A lone aspartate stands out in an otherwise largely hydrophobic site on this target, an MPT63-like domain-containing protein from Gordonia. The binder was a 71-residue, three-helix minibinder. All structures and binding effects here came from computation, not measurement.

Target: MTHLKARTAVAAATAVMAGGAMVAAAPAATASPTPPPNTQSLYVSGDMAIAPGVHLLNIKAMGMRTANGTTSGRYVATVLDGRNPTPIQVRGPITCLYTNGDTASLIYPITGTTPDVLPADLRGAAAVQITVRKGSSSNRVGVMGPMPTSSFQGCKPGMTPFGFDGVVSINHR

Starting binder: QNYTKEEYERIMKEFRERLKKTFKKYLKFVKDPPIKEMLKNIIKFIIILVGGTPGQPGLLKDLKDLLKMVQ

Structure prediction before any mutation:
């Protein structure tokens, strides 16, 4: 049932034997609302285009931030040669997620690469921030980093100067 | 993709050379310094990954330099 905030005048008619002066009010069944948890989520799958026909990265990421601030998800980028995938990948967990309207950003520490060239003591030492913006005609993307993980102070959105050819799904409750 | 070691190494070498050429070309068209720096950082990282063989001399130093890590 839709709550009737503007319809608090909905009242049950009571048959009053005092003769005809009934005020019809439609009572709303009123539930005590519990606000839904604030949950943010981001799904992206597509190509970062740095020039016409030159797609540098295929980016796949799925992330969530719950109301208590717990952030989870994974990021994988595949390096492209033109539009063609190469064996080169960069991967990591999402540790920061921001959403607002058509804008989202995420930070992922780099914990894995293909080829496997990241020494164990450097896994997670640097991170990348990705910002995406949904647009009416095209989506946009920007990248900050790689740079030391400790140098990030949250994931406020950055510039998105490049095209993003693919899906951007942003949900905020 | 299943690549033999030899195919992988050849593909990576050829891609590294094409990426260097592409990088030089596209940097000429980027007008805004922050956008140019963004692109340079992404491409530098990719170039290091493409040249990366575990144990390659200088790889660790190059990664640390790119990531601005103090030794």
């Amino acid at each position: 049932m839709t709550h009737l905030k503007a319809r608090t005048a909905v009242a049950a008619a009571t048959a009053v034997m005092a003769g005809g002066a009934m005020v019809a009010a439609a009572p709303a069944a009123t539930a005590s609302p519990t606000p839904p948890p604030n949950t943010q989520s981001l799904y992206v799958s597509g190509d970062m285009a740095i020039a016409p026909g030159v797609h540098l990265l295929n980016i796949k990421a799925m992330g969530m931030r719950t109301a208590n601030g717990t952030t989870s998800g994974r990021y994988v980028a595949t390096v492209l040669d033109g539009r063609n995938p190469t064996p080169i990948q960069v991967r990591g967990p999402i540790t920061c997620l921001y959403t607002n309207g058509d804008t989202a950003s995420l930070i992922y520490p780099i914990t894995g690469t293909t080829p496997d060239v990241l020494p164990a003591d450097l896994r997670g030492a640097a991170a990348v921030q990705i910002t995406v913006r949904k647009g009416s005609s095209s989506n946009r993307v920007g990248v900050m980093g790689p740079m030391p993980t400790s140098s990030f102070q949250g994931c406020k959105p950055g510039m998105t100067p490049f095209g993003f050819d693919g899906v951007v799904s942003i949900n905020h409750r | 993709q299943n690549y033999t070691k030899e195919e992988y190494e050849r593909i990576m070498k050829e891609f590294r050379e094409r990426l260097k050429k592409t990088f030089k070309k596209y940097l000429k068209f980027v007008k805004d310094p922050p956008i140019k720096e963004m692109l340079k950082n992404i491409i530098k990282f990719i170039i290091i990954l493409v040249g990366g063989t575990p144990g390659q001399p200088g790889l660790l130093k190059d990664l640390k330099d790119l990531l601005k890590m103090v030794q």

Each round modified the running best, and its substitutions were carried forward only if the variant ranked better.

Round 1 combined R18->N and M38->E. The binder's R18, on helix 1, formed a salt bridge with that aspartate, D81, while M38, on helix 2, lay against the target's G142, V143, P161 and F162. The variant ranked worse. It could not be placed reliably on the target; breaking the salt bridge and putting charge on a nonpolar patch were both plausible causes.

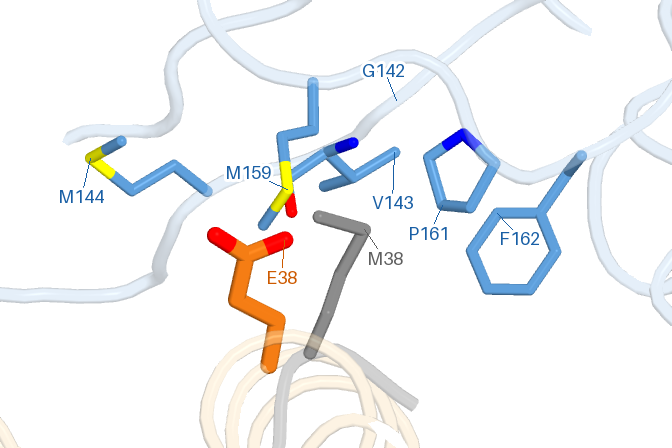
M38->E near target G142, V143, M144, M159, P161 and F162, with the old side chain gray, the new one orange and target residues blue. The close-ups each come from a single predicted structure, whose polar contacts are dashed; the discussion ignores those that don't recur across predictions.

Round 2 tried F15->Q on helix 1, where the ring rested on target D81, T86 and I88. This came out far ahead in the prediction and was kept. Q15 held no stable contact, but binder L19 now reached target G53. Removing a bulky ring beside the aspartate may have let the helix settle differently.

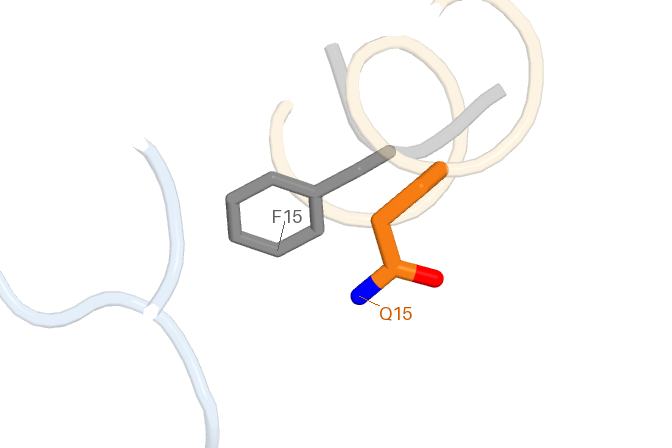
F15->Q, with the old binder overlaid on the new pose.

Round 3 paired L19->N with I46->L. L19 touched target G53 and V54, and I46, on helix 2, touched L56, L57 and V79. The pair ranked better and became the running best. N19 retained V54, and L46 retained L56 and L57. Binder M12, T22 and F29 gained target D81, V54 and P161, respectively, suggesting a better seating of helix 1 that neither substitution could claim alone.

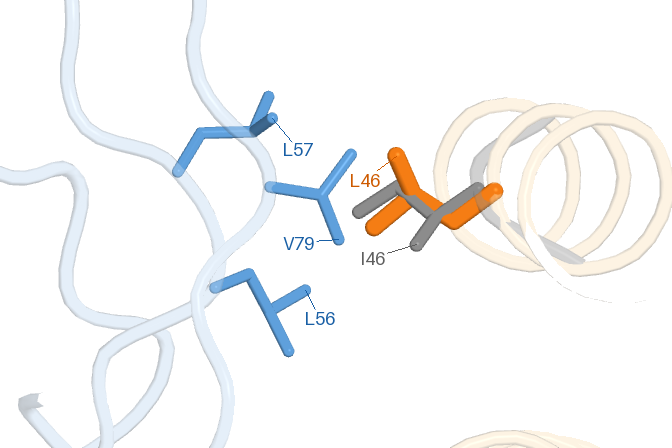
I46->L beside target L56, L57 and V79.

In round 4, F29->K replaced helix 1's contact with target P161, and L59->F enlarged a helix 3 residue touching D81. The ranking hardly moved. K29 let go of the target, while F59 spread over V79, L80, D81 and T86, so gains and losses may have cancelled.

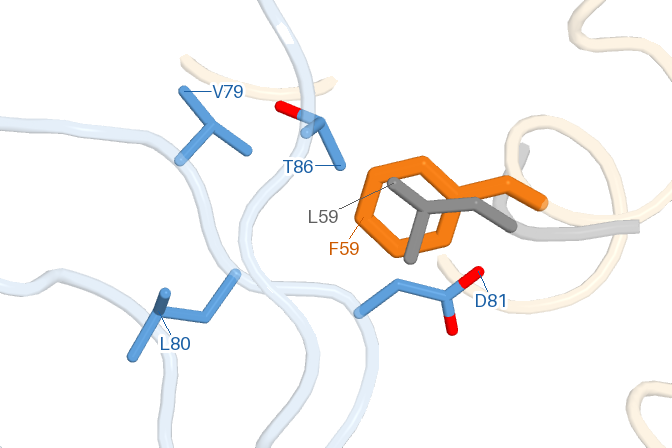
L59->F with target V79, L80, D81 and T86.

Round 5 made Q15->N and M38->F. By then Q15 touched target G82 and hydrogen-bonded to the R83 backbone, while M38 still occupied its original patch. The result was far inferior by the score. N15 lost its contacts, F38 touched only M144, and binder I42 left target M48. Perhaps the rigid ring could not fit where flexible methionine had.

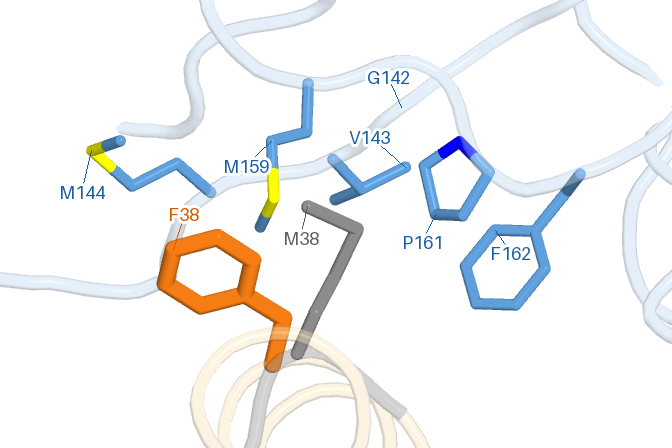
M38->F among target G142, V143, M144, M159, P161 and F162.

Round 6 tested P34->E, on helix 2 against target M159. The prediction was essentially level. E34 still touched M159, suggesting that this contact did not require proline, although binder F29 slipped off P161.

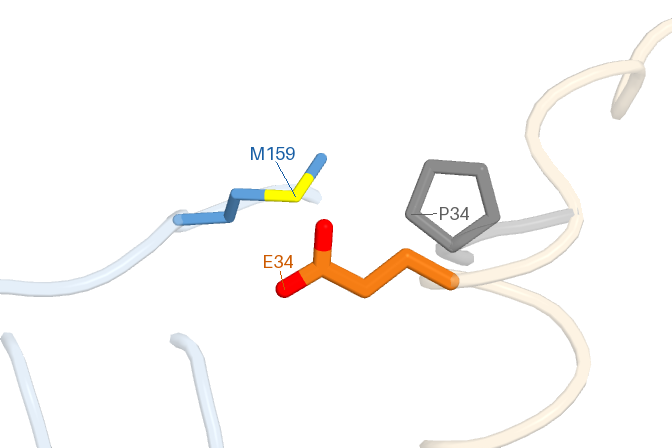
P34->E next to target M159.

Round 7 brought F45->L and L63->I. On helix 2, F45 spanned target V90, I110 and P146; on helix 3, L63 only grazed L56. The variant came out behind in the prediction. L45 reached just P146, and I63 made no lasting contact. Leucine was probably too small to replace the ring, though its effect was not isolated.

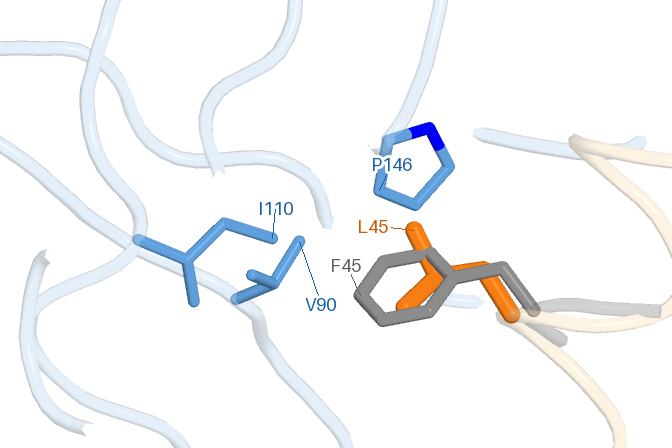
F45->L with target V90, I110 and P146.

Round 8 made T53->S in the binder loop that lay on target I88 and P115. It ranked about the same. Serine kept both contacts, so the threonine methyl seemed dispensable.

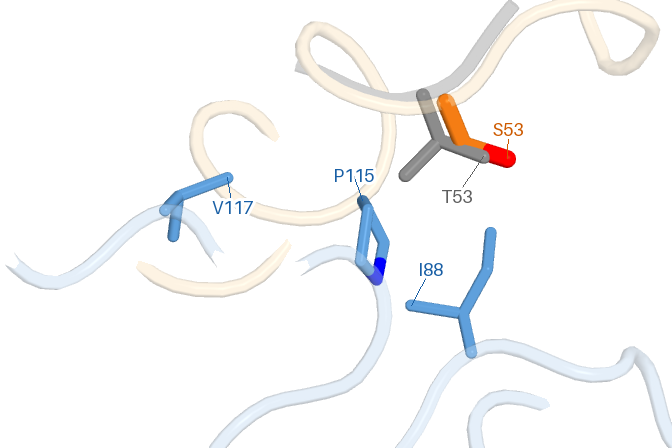
T53->S near target I88, P115 and V117.

Round 9 changed helix 2 with I35->L and I42->K. I35 touched target M159, P161 and F162, and I42 touched M48 and V143. This design ranked far worse. L35 lost M159, and K42 traded M48 for L57. Burying a charge among hydrophobic strand residues was the likelier cost, but L35 may have contributed.

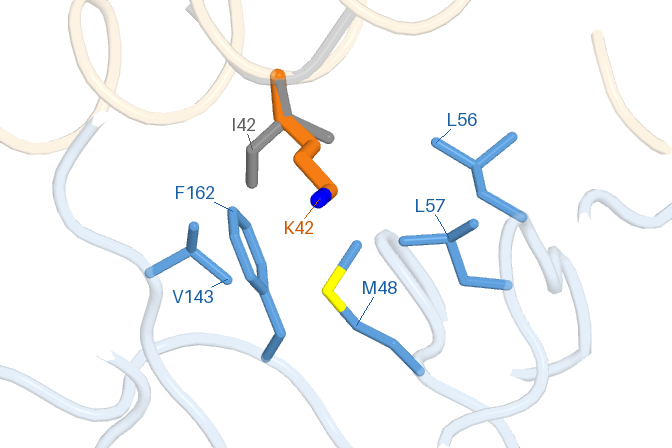
I42->K among target M48, L56, L57, V143 and F162.

Round 10 returned to the loop contact with target I88 and P115, using T53->V. The score was effectively unchanged. Valine held the same partners, implying that the hydroxyl mattered little as well.

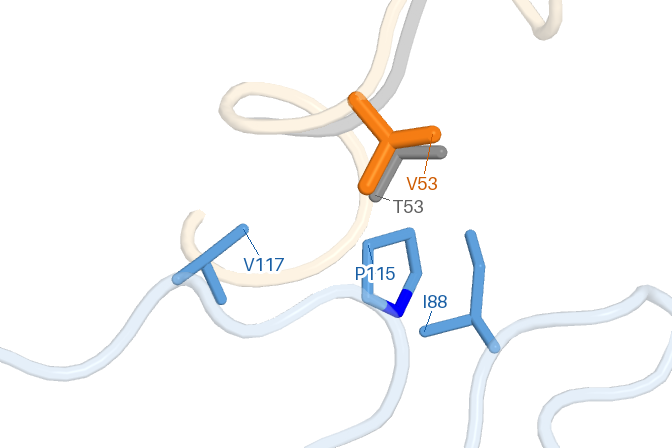
T53->V near target I88, P115 and V117.

Round 11 tried Q15->N alone, shortening the side chain that reached target G82 and R83. It roughly tied with the running best, although N15 lost both contacts. That pointed to M38->F as the main source of round 5's large drop.

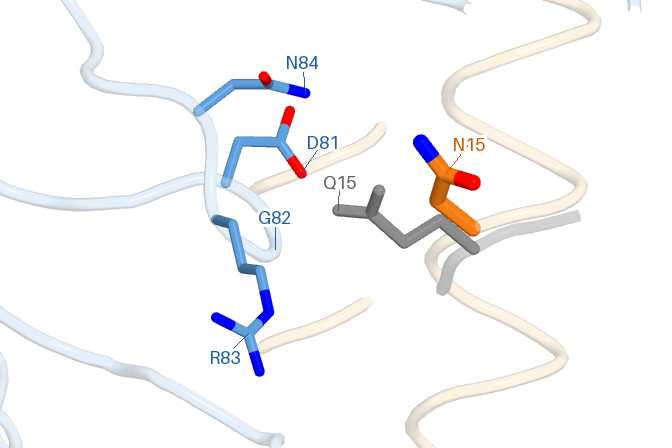
Q15->N beside target D81, G82, R83 and N84.

Round 12 joined F23->P, on helix 1 against target I50, with L49->I, on helix 2 against V90. The combination was inferior by the score. P23 lost I50, I49 shifted to T113, V117 and L118, and binder Y26 and F29 came off A51 and P161. Proline lacks a backbone NH and may have distorted helix 1.

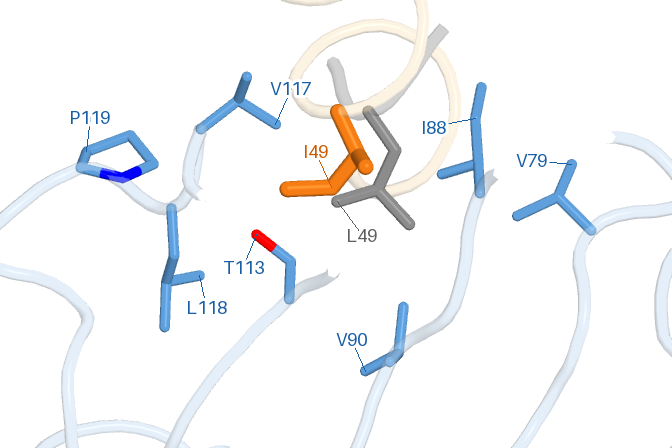
L49->I with target V79, I88, V90, T113, V117, L118 and P119.

Round 13 introduced N19->R and D62->F. N19 touched target V54, while D62, on helix 3, had no consistent partner. The pair came out ahead in the prediction, and both were carried forward. R19 kept V54, added G82 and formed a salt bridge with D81; F62 merely brushed V54 and L56. The new charge pairing was a plausible reason, but removing the binder's aspartate could also have helped.

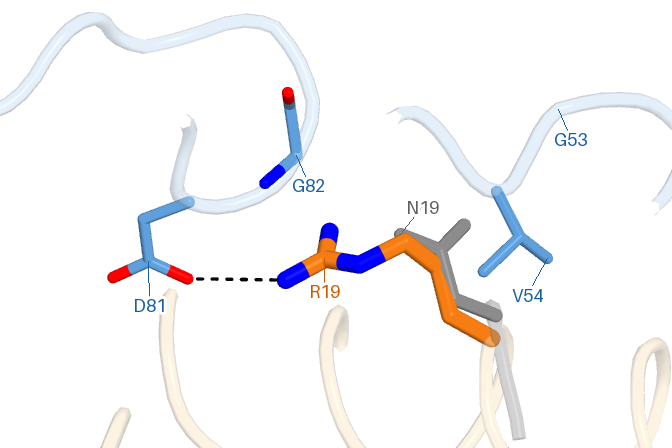
N19->R with target G53, V54, D81 and G82.

Round 14 combined F23->L and G52->A. F23 rested on target I50, and G52, ending helix 2, skimmed V117. The variant ranked worse. Yet L23 still met I50 and A52 sat against V117, so the contacts did not explain the loss.

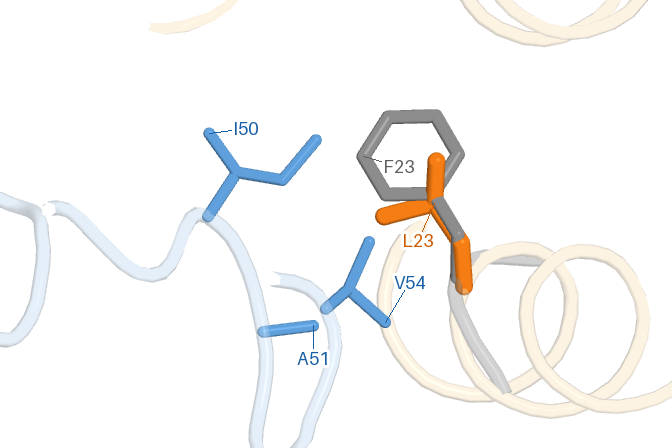
F23->L beside target I50, A51 and V54.

Round 15 applied L49->I by itself, at the contact with target V90. It came out about even. I49 moved to V117 and L118, apparently a fair hydrophobic exchange. This made F23->P the likelier problem in round 12, although the running best had since changed.

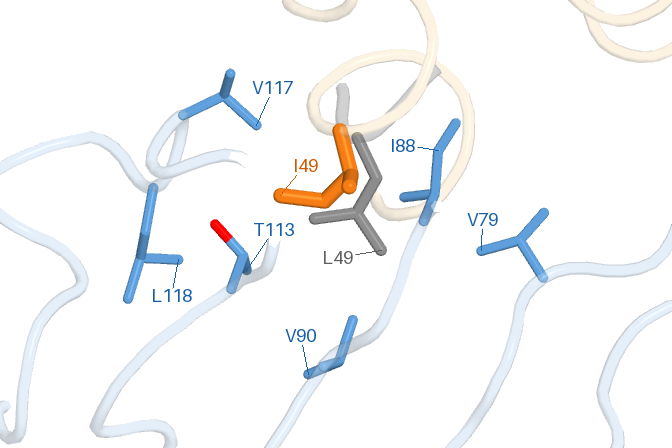
L49->I among target V79, I88, V90, T113, V117 and L118.

Round 16 paired Y8->T with T53->V. Y8, on helix 1, had only a glancing contact with target N84, and T53 lay on I88 and P115. The ranking stayed about where it was. V53 kept both partners, while T8 had none and binder M12 left D81, suggesting that early helix 1 contributed little.

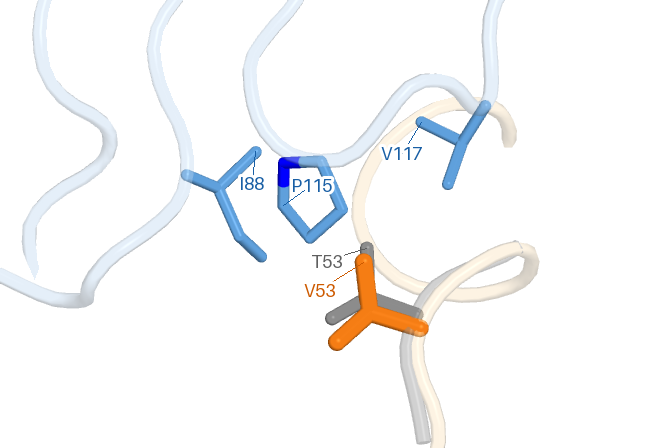
T53->V near target I88, P115 and V117, with the old binder overlaid on the new pose.

Round 17 made M12->A, trimming a helix 1 side chain that leaned on target D81. The prediction showed no real difference. A12 no longer reached the target, so that contact was probably expendable.

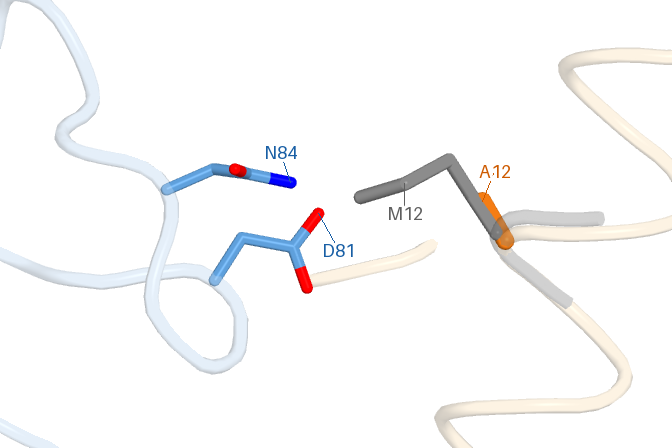
M12->A with target D81 and N84.

The overall best was the round 13 design, carrying F15->Q, L19->R (by way of N), I46->L and D62->F. It ranked far better than the start, with a confidently predicted interface.

Final binder: QNYTKEEYERIMKEQRERRKKTFKKYLKFVKDPPIKEMLKNIIKFLIILVGGTPGQPGLLKFLKDLLKMVQ

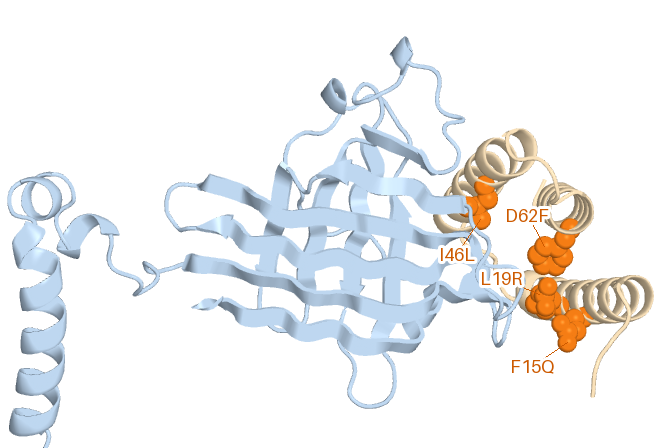
The final complex, with the target pale blue, the binder pale orange and side chains that differ from the start as orange spheres.

The predictions favored a hydrophobic helix 2 face as the core of the interface: flexible M38 by target V143 and F162, aliphatic I42 on M48, a large ring at 45 across V90, I110 and P146, and L46 on L56 and L57. Binder I35, L39 and V50 extended that face. On helix 1 they favored glutamine over phenylalanine at 15, and the best design held F23 on target I50, with R16 and R19 both pairing with D81. Binder positions 8, 12, 34, 49 and 53 tolerated the substitutions tried.

The choices to avoid, inferred mostly from paired substitutions, were charge at binder position 38 or 42, a ring at 38, a smaller side chain at 45, and proline at 23.